# Designing a minibinder against YtxJ

The target was the bacillithiol system redox-active protein YtxJ from Chitinophagia.

Target sequence: MKWTPLQSMEQLNEIVTNSGTSTALLFKHSTRCSISTVALERLNKSSLSDRVPAYLLDLLSYREISNAIATRLQVPHESPQVLLIKNGECFYDESHLSITVEDIEKTLDKN

Starting binder: GKEEQKRAVRRLTAQLLALAAERGLEVTGEEEDLAGQMIVIVYAAGRADTFEGLVHAFRDRPDRVLELVAPHFSEADLEMAADFRRRFAEAVR

The two are predicted to dock like this:
């Protein structure tokens, strides 16, 4: 698994506006949170980044970007949270201990 | 199912945080995230399927709530959870 850090509003704008032809994966992560660490470990054992660009948002450092994701994509904020974005819209989100590679792969296979 | 649980946890989290705000409790972003994590665990254990049940669990069953969440939290997060739960219980008393 290979993560691109999401650290600026310009990056978020590019992901949302440039996602018209391909899917992007966003993961909201808290480095202090045990549940978030478990979710990250699950994702790290995968090769999802071979299928789609994967972005990691550090919630301790970039809460403003997390709030913008929730507002622009109309998905309630949760931590940890994974989002799949295509055509400027979030078409899959999952949170907490429900985050699994199987669900994400299955969703990518359908879209 | 899974979608029904997701909707319920989001509704319960929003209701709990709205009540906290109404009672003047200052809640940080980390505490909001922690509250959601606590609620999903308590909900999954069958201890909070209504908002009234959630408030009862947080106010009147503190040892049970903390016991349920402890396996999922670091020591530091568990201390924050205990502190948030106590402040919430006081605010809604």
């Amino acid at each position: 698994m290979k993560w691109t850090p999401l650290q600026s509003m310009e990056q978020l704008n590019e992901i949302v506006t440039n996602s018209g032809t391909s899917t992007a994966l966003l993961f909201k992560h808290s480095t202090r949170c045990s549940i978030s660490t478990v979710a990250l470990e699950r994702l790290n054992k995968s090769s999802l980044s071979d299928r789609v660009p994967a972005y990691l948002l550090d919630l301790l450092s970039y809460r403003e970007i997390s709030n913008a994701i929730a507002t622009r994509l109309q998905v309630p904020h949760e931590s940890p949270q994974v989002l799949l974005i295509k055509n400027g819209e979030c078409f899959y989100d999952e949170s907490h201990l429900s985050i699994t590679v199987e669900d994400i792969e299955k969703t990518l296979d359908k879209n | 199912g899974k979608e029904e649980q997701k909707r319920a946890v989001r509704r319960l989290t929003a209701q709990l945080l709205a009540l906290a705000a109404e009672r003047g409790l200052e809640v940080t972003g980390e505490e909001e995230d922690l509250a959601g994590q606590m609620i999903v665990i308590v909900y999954a254990a069958g201890r909070a399927d209504t908002f009234e049940g959630l408030v009862h669990a947080f106010r009147d069953r503190p040892d049970r709530v903390l016991e349920l969440v402890a396996p999922h939290f670091s020591e530091a997060d568990l201390e924050m959870a205990a502190d948030f739960r106590r402040r919430f219980a006081e605010a809604v008393r």

Every structure and outcome here came from a prediction model, and real binding may differ.

## Helix 2 of the binder

We began with two swaps, G29W and Q37I. The binder's Gly29 had hydrogen-bonded through its backbone to the target's Arg63, while Gln37 had rested on the target's Ile35 and bonded to the backbone of Ser79. The pair was predicted to be harmful, so the starting design remained the reference, our best so far. Trp29 lay against Arg63, and Ile37 against Ile35 and His96, but this packing apparently could not replace the two hydrogen bonds.

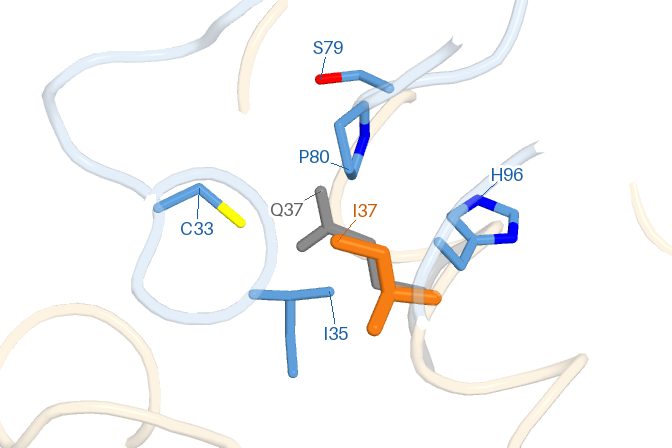
Q37I near the target's Ile35, Ser79 and His96, with the old side chain gray, the new one orange and target residues blue. Only one of the repeated predictions is pictured each time, with dashes for its possible hydrogen bonds; only those that persist from model to model count as bonds in the text.

Next came V40H, at a valine that leaned on the target's His96. This swap was predicted to be helpful and entered the reference. His40 kept the contact and added hydrogen bonds to the target's His96 and Ser98, while the binder's Gln37 also settled against His96. A ring that can both pack and bond probably suited this polar patch.

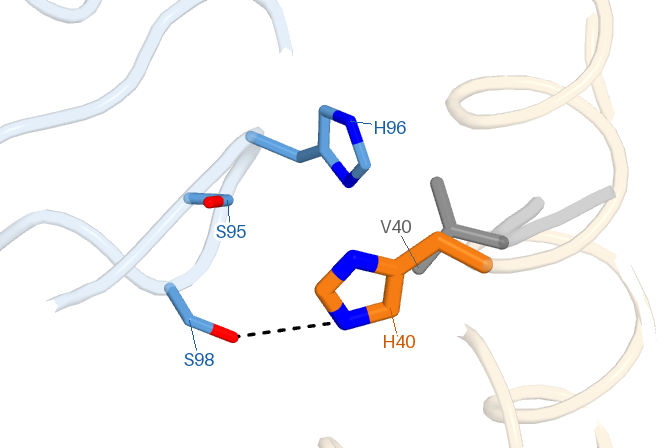
V40H beside the target's His96 and Ser98.

## Around the target's Glu78 and Asp93

Step 3 combined R10K and E32R. Arg10, on helix 1, had lain against the target's Pro76 and Glu78 and formed salt bridges with Glu78 and Asp93; Glu32 had only grazed the target's Arg63. The combination was predicted to be harmful and was dropped. Lys10 kept the arginine's partners, the binder's Lys6 moved its salt bridge from Asp93 to Glu94, and position 32 lost touch with the target. A positive charge so near Arg63 may have been repelled.

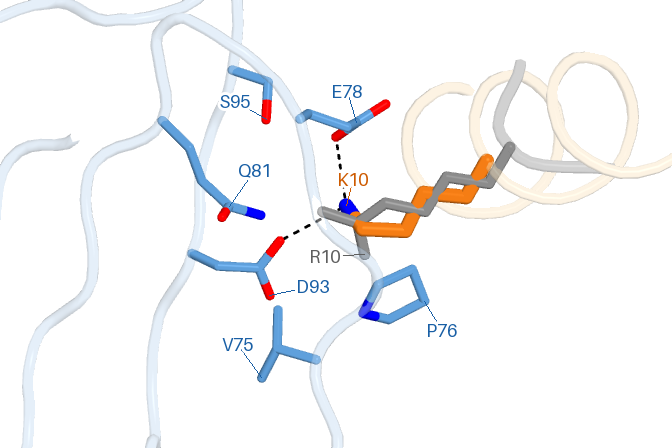
R10K with the target's Pro76, Glu78 and Asp93.

R10L then replaced the same salt-bridging arginine, alongside G36D at a glycine that just brushed the target's His96. Together they were predicted to be very harmful. Leu10 only touched Glu78. Asp36 bonded to His96 and the Ser79 backbone but brought its negative charge close to Glu78, and the binder's Gln37 left Ile35 and His96. Despite some new contacts elsewhere, the charge match had probably suffered at both positions.

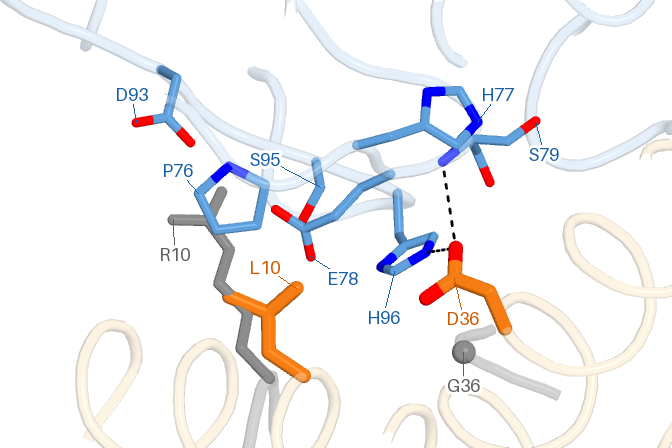
R10L and G36D near the target's Glu78, Ser79, Asp93 and His96.

Step 5 tried R10K alone, at the arginine spanning Glu78 and Asp93. It was predicted to be harmless, but with no gain the reference kept Arg10. Lysine made both salt bridges, and Lys6 again shifted to Glu94. This pointed to E32R as the likely trouble in step 3.

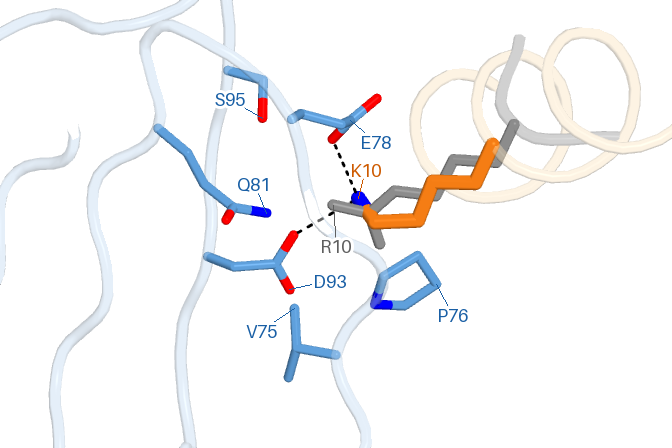
R10K facing the target's Glu78 and Asp93.

## The edges of the interface

G29D and D77E came together. Gly29 had offered its backbone to the target's Arg63, and Asp77, on helix 5, had bonded to both the side chain and backbone of the target's Ser34. The pair was predicted to be helpful, and both swaps joined the reference. Asp29 lay against Arg63, while Glu77 kept both bonds and gained packing with Cys33 and Ser34; the binder's His72 gave up a backbone bond to Ser34. Glutamate's extra reach may have mattered, but neither swap was tried alone.

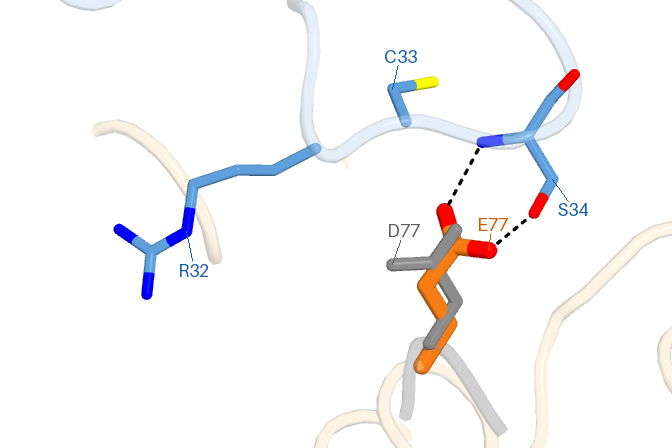
D77E beside the target's Cys33 and Ser34.

In step 7, K2R changed a lysine paired with the target's Asp103. The prediction was that it was harmless, and the reference stood. Arg2 paired with the target's Glu94 instead, apparently an even trade of salt bridges.

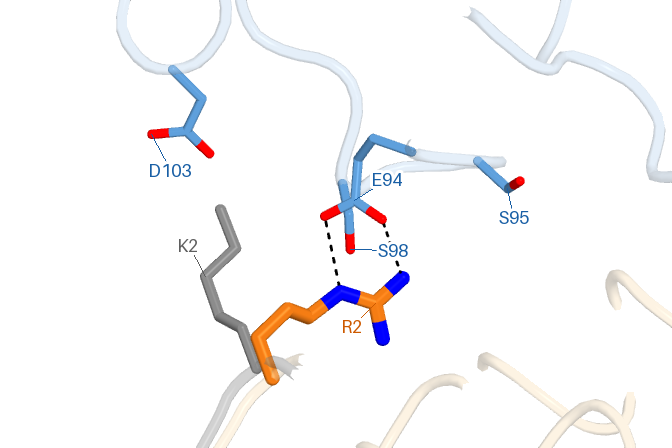
K2R near the target's Glu94 and Asp103.

E30Y replaced a glutamate that formed a salt bridge with the target's Arg32 and touched Leu60. It too was predicted to be harmless and was not kept. Tyr30 hardly reached Arg32, and the binder's Ser74 lost its backbone bond to Ser34, so these contacts seemed dispensable.

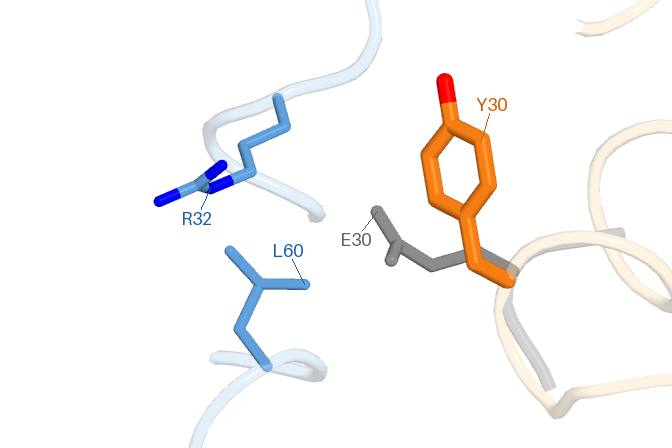
E30Y with the target's Arg32 and Leu60.

## Along helices 1 and 2

Step 9 was V9R, at a valine with no lasting target contact. The swap was predicted to be harmless, leaving the reference unchanged. Arg9 formed a salt bridge with the target's Glu78, and Lys6 gained one with Glu94. Perhaps these added little because Arg10 already paired with Glu78.

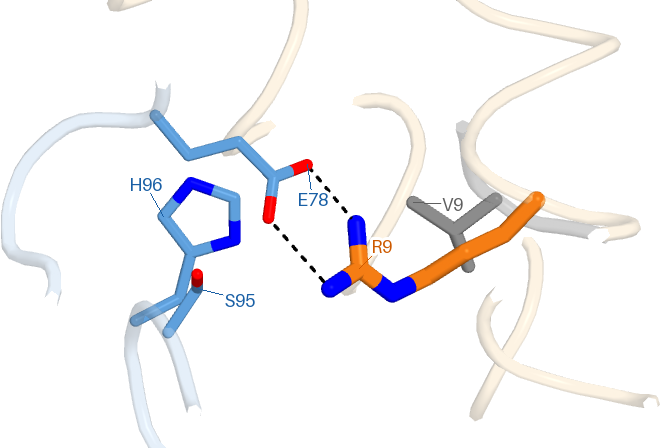
V9R near the target's Glu78.

We then saw E30S with D33E. Glu30 had met the target's Arg32 and Leu60; Asp33 had formed a salt bridge with Arg63, bonded to His77 and rested on Ser79. This step was predicted to be harmful. Ser30 made no stable contact, Glu33 kept its partners, and the binder's Asp29 gained a salt bridge with Arg63, but Gln37 slipped off His96. Since Glu30 had been replaceable in step 8, the longer side chain at 33 was a plausible, unproven cause.

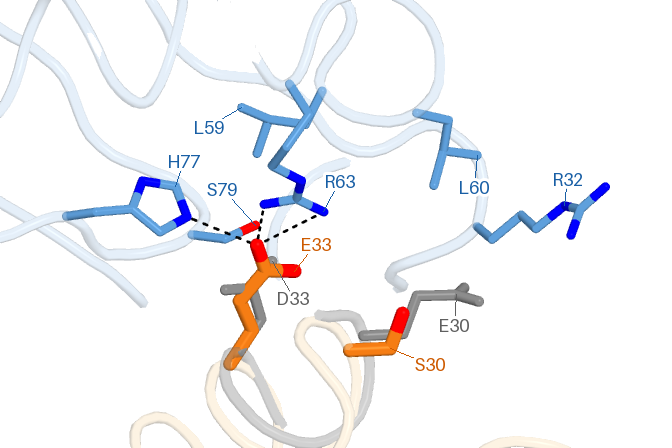
D33E and E30S near the target's Arg32, Leu60, Arg63, His77 and Ser79.

V9R returned with A44L, both at positions lacking a consistent target contact. They were predicted to be harmless, and neither was adopted. Arg9 found Glu78 again, while Leu44 only skimmed the target's Ser98, probably too lightly to matter.

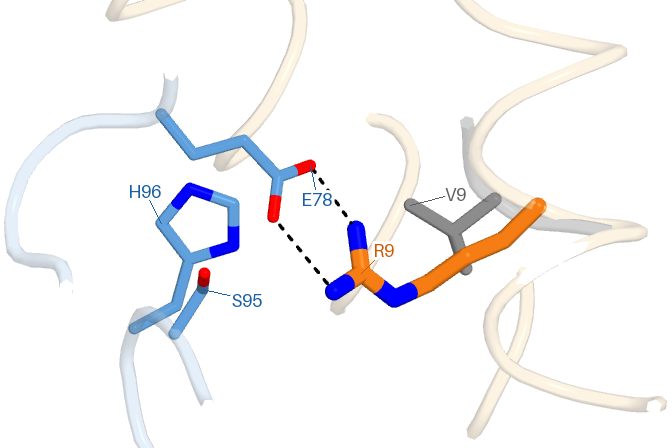
V9R with the target's Glu78 and His96.

Step 12 paired K2Y and D33H, changing the lysine that met the target's Asp103 and the aspartate that met Arg63, His77 and Ser79. The result was predicted to be very harmful. The model could no longer place the binder with confidence, so no new contacts could be read. Losing two charged partners may have been responsible, though their shares were unknown.

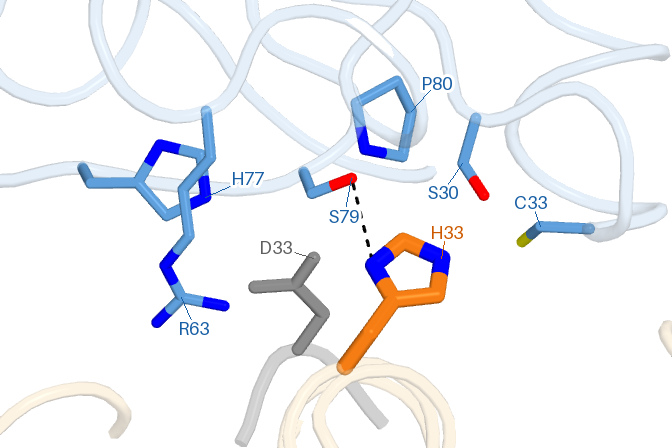
D33H near the target's Arg63, His77 and Ser79.

R10H revisited the arginine that bridged Glu78 and Asp93. It was predicted to be harmful. His10 retained only the contact with Pro76. Shorter and mostly uncharged, histidine apparently could not serve the two acids as lysine had.

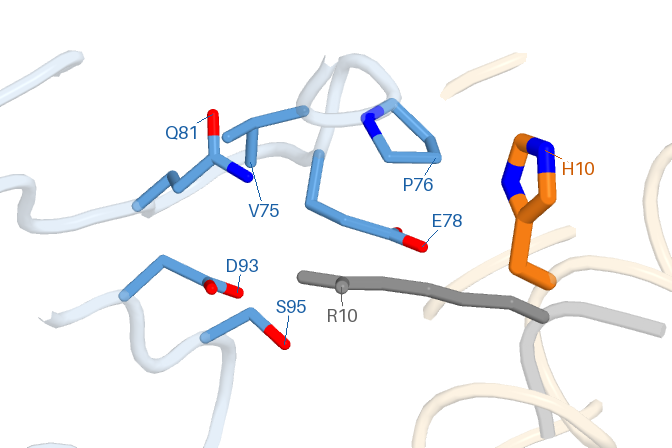
R10H beside the target's Pro76, Glu78 and Asp93.

## From the target's Ser34 to His96

D29S and E77W altered the aspartate lying on the target's Arg63 and the glutamate bonded to Ser34. They were predicted to be harmful and were discarded. Ser29 scarcely touched Arg63, and Trp77 lay against the target's Arg32 and Cys33 without bonding to Ser34. Although His72 recovered its backbone bond there, weaker contacts at either position could have explained the decline.

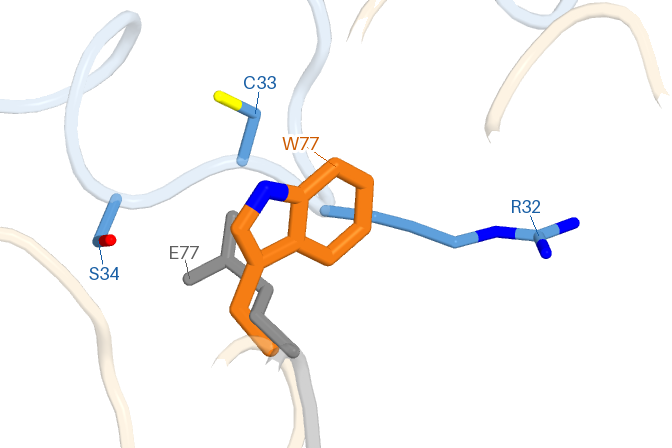
E77W with the target's Arg32, Cys33 and Ser34.

Step 15 joined R10Y, at the partner of Glu78 and Asp93, with E77M, at the partner of Cys33 and Ser34. The prediction marked this pair as very harmful. Both new residues preserved the packing, Tyr10 hydrogen-bonded to Asp93, and His72 again bonded to Ser34. Yet the salt bridges at 10 and the hydrogen bonds at 77 were gone, suggesting that packing could not stand in for them.

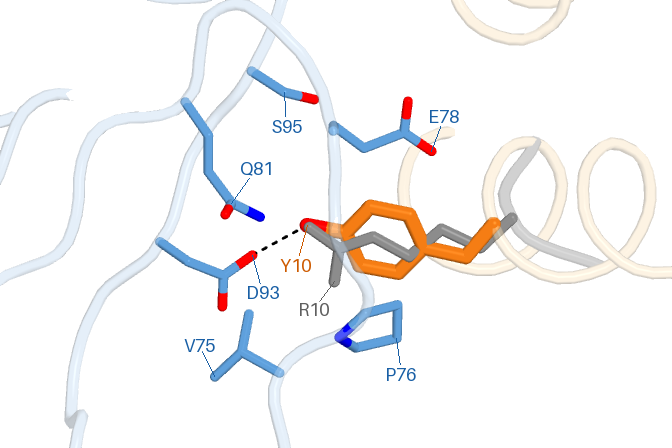
R10Y near the target's Pro76, Glu78 and Asp93.

Q37S came with H72M. Gln37 had touched the target's Ile35 and His96 and bonded to the Ser79 backbone; His72, on helix 4, had rested on Ile35 and Leu97. This combination was predicted to be harmful. Met72 kept both contacts, but Ser37 barely reached its neighbors. The binder's His40 also lost its bond to His96, and Phe73 left Ile35. The short serine was the likelier cause, though it was not tested separately.

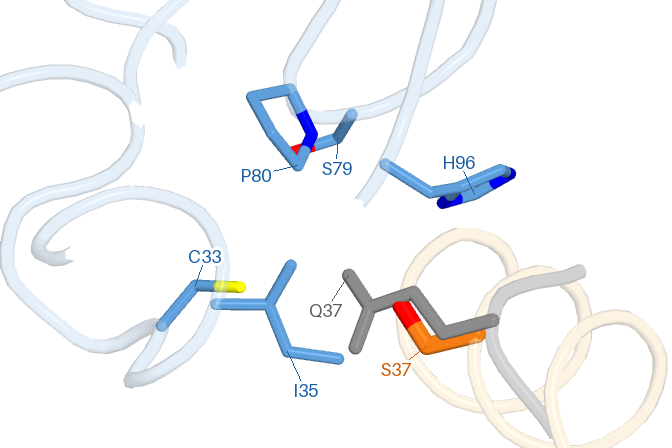
Q37S among the target's Ile35, Ser79 and His96.

A57L changed a helix 3 alanine that had no regular contact with the target. It was predicted to be harmless and was not carried forward. Leucine made no contact either, presumably because the position was too distant.

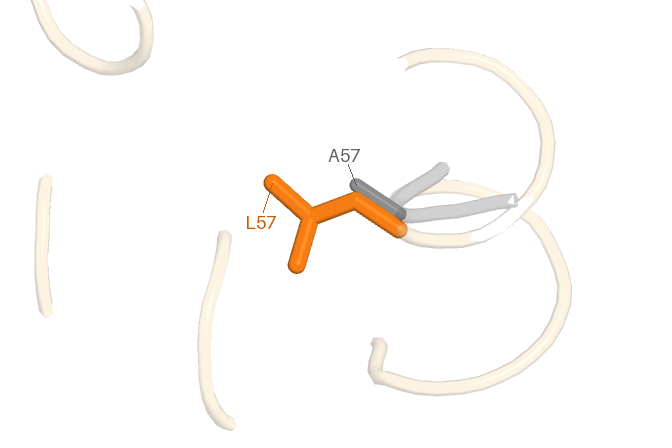
A57L, with no target residue close enough to draw.

In step 18, G36Q replaced the glycine that brushed the target's His96. This swap was predicted to be harmful. Gln36 bonded to Glu78 and lay against Glu78 and His96, so the contacts alone did not explain the loss. Any sizable side chain here may have crowded the interface, which would also fit step 4.

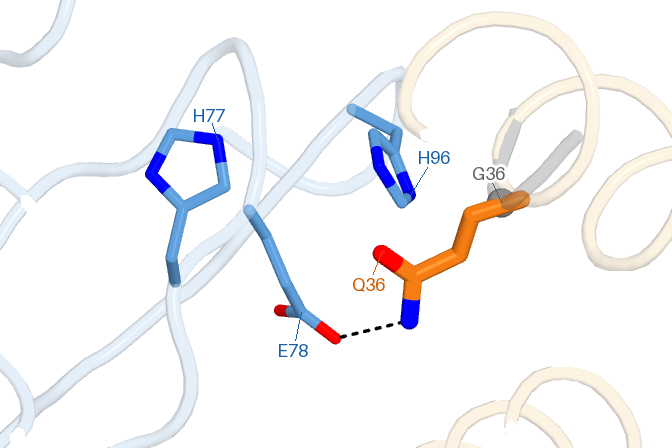
G36Q beside the target's Glu78 and His96.

## What YtxJ wants from a binder

The best design came from step 6 and carried V40H, G29D and D77E. It was predicted to be far better than the start, with a confidently modelled interface.

Final binder: GKEEQKRAVRRLTAQLLALAAERGLEVTDEEEDLAGQMIHIVYAAGRADTFEGLVHAFRDRPDRVLELVAPHFSEAELEMAADFRRRFAEAVR

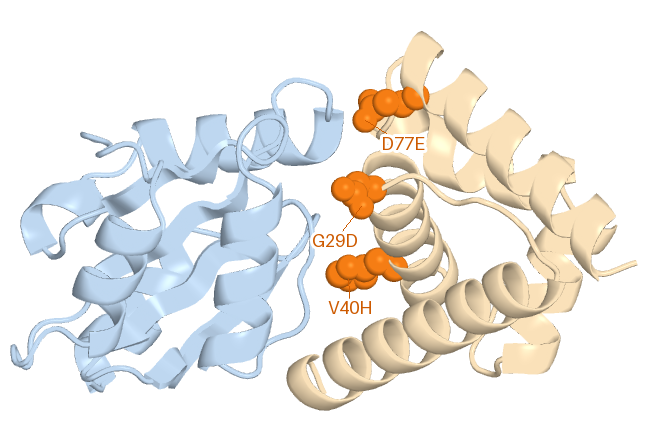
The final complex, with the target pale blue, the binder pale orange and the side chains that differ from the start as orange spheres.

The predictions favored a long, positive side chain at binder position 10, arginine or lysine, facing the target's Glu78 and Asp93, with Lys6 nearby. They favored histidine at 40, which could both pack and bond with the target's His96.

On evidence from paired swaps, they also favored Asp29 and Asp33 toward the target's Arg63, Gln37 reaching Ile35 and the Ser79 backbone, and Glu77 bonding to Ser34. The binder's His72 and Phe73 supplied packing against Ile35. Positions 2, 9, 30, 44 and 57 tolerated some change without benefit.

The predictions argued against removing the charge at 10, placing a positive charge at 32, enlarging Gly36, or trading the hydrogen bonds at 37 and 77 for hydrophobic packing alone.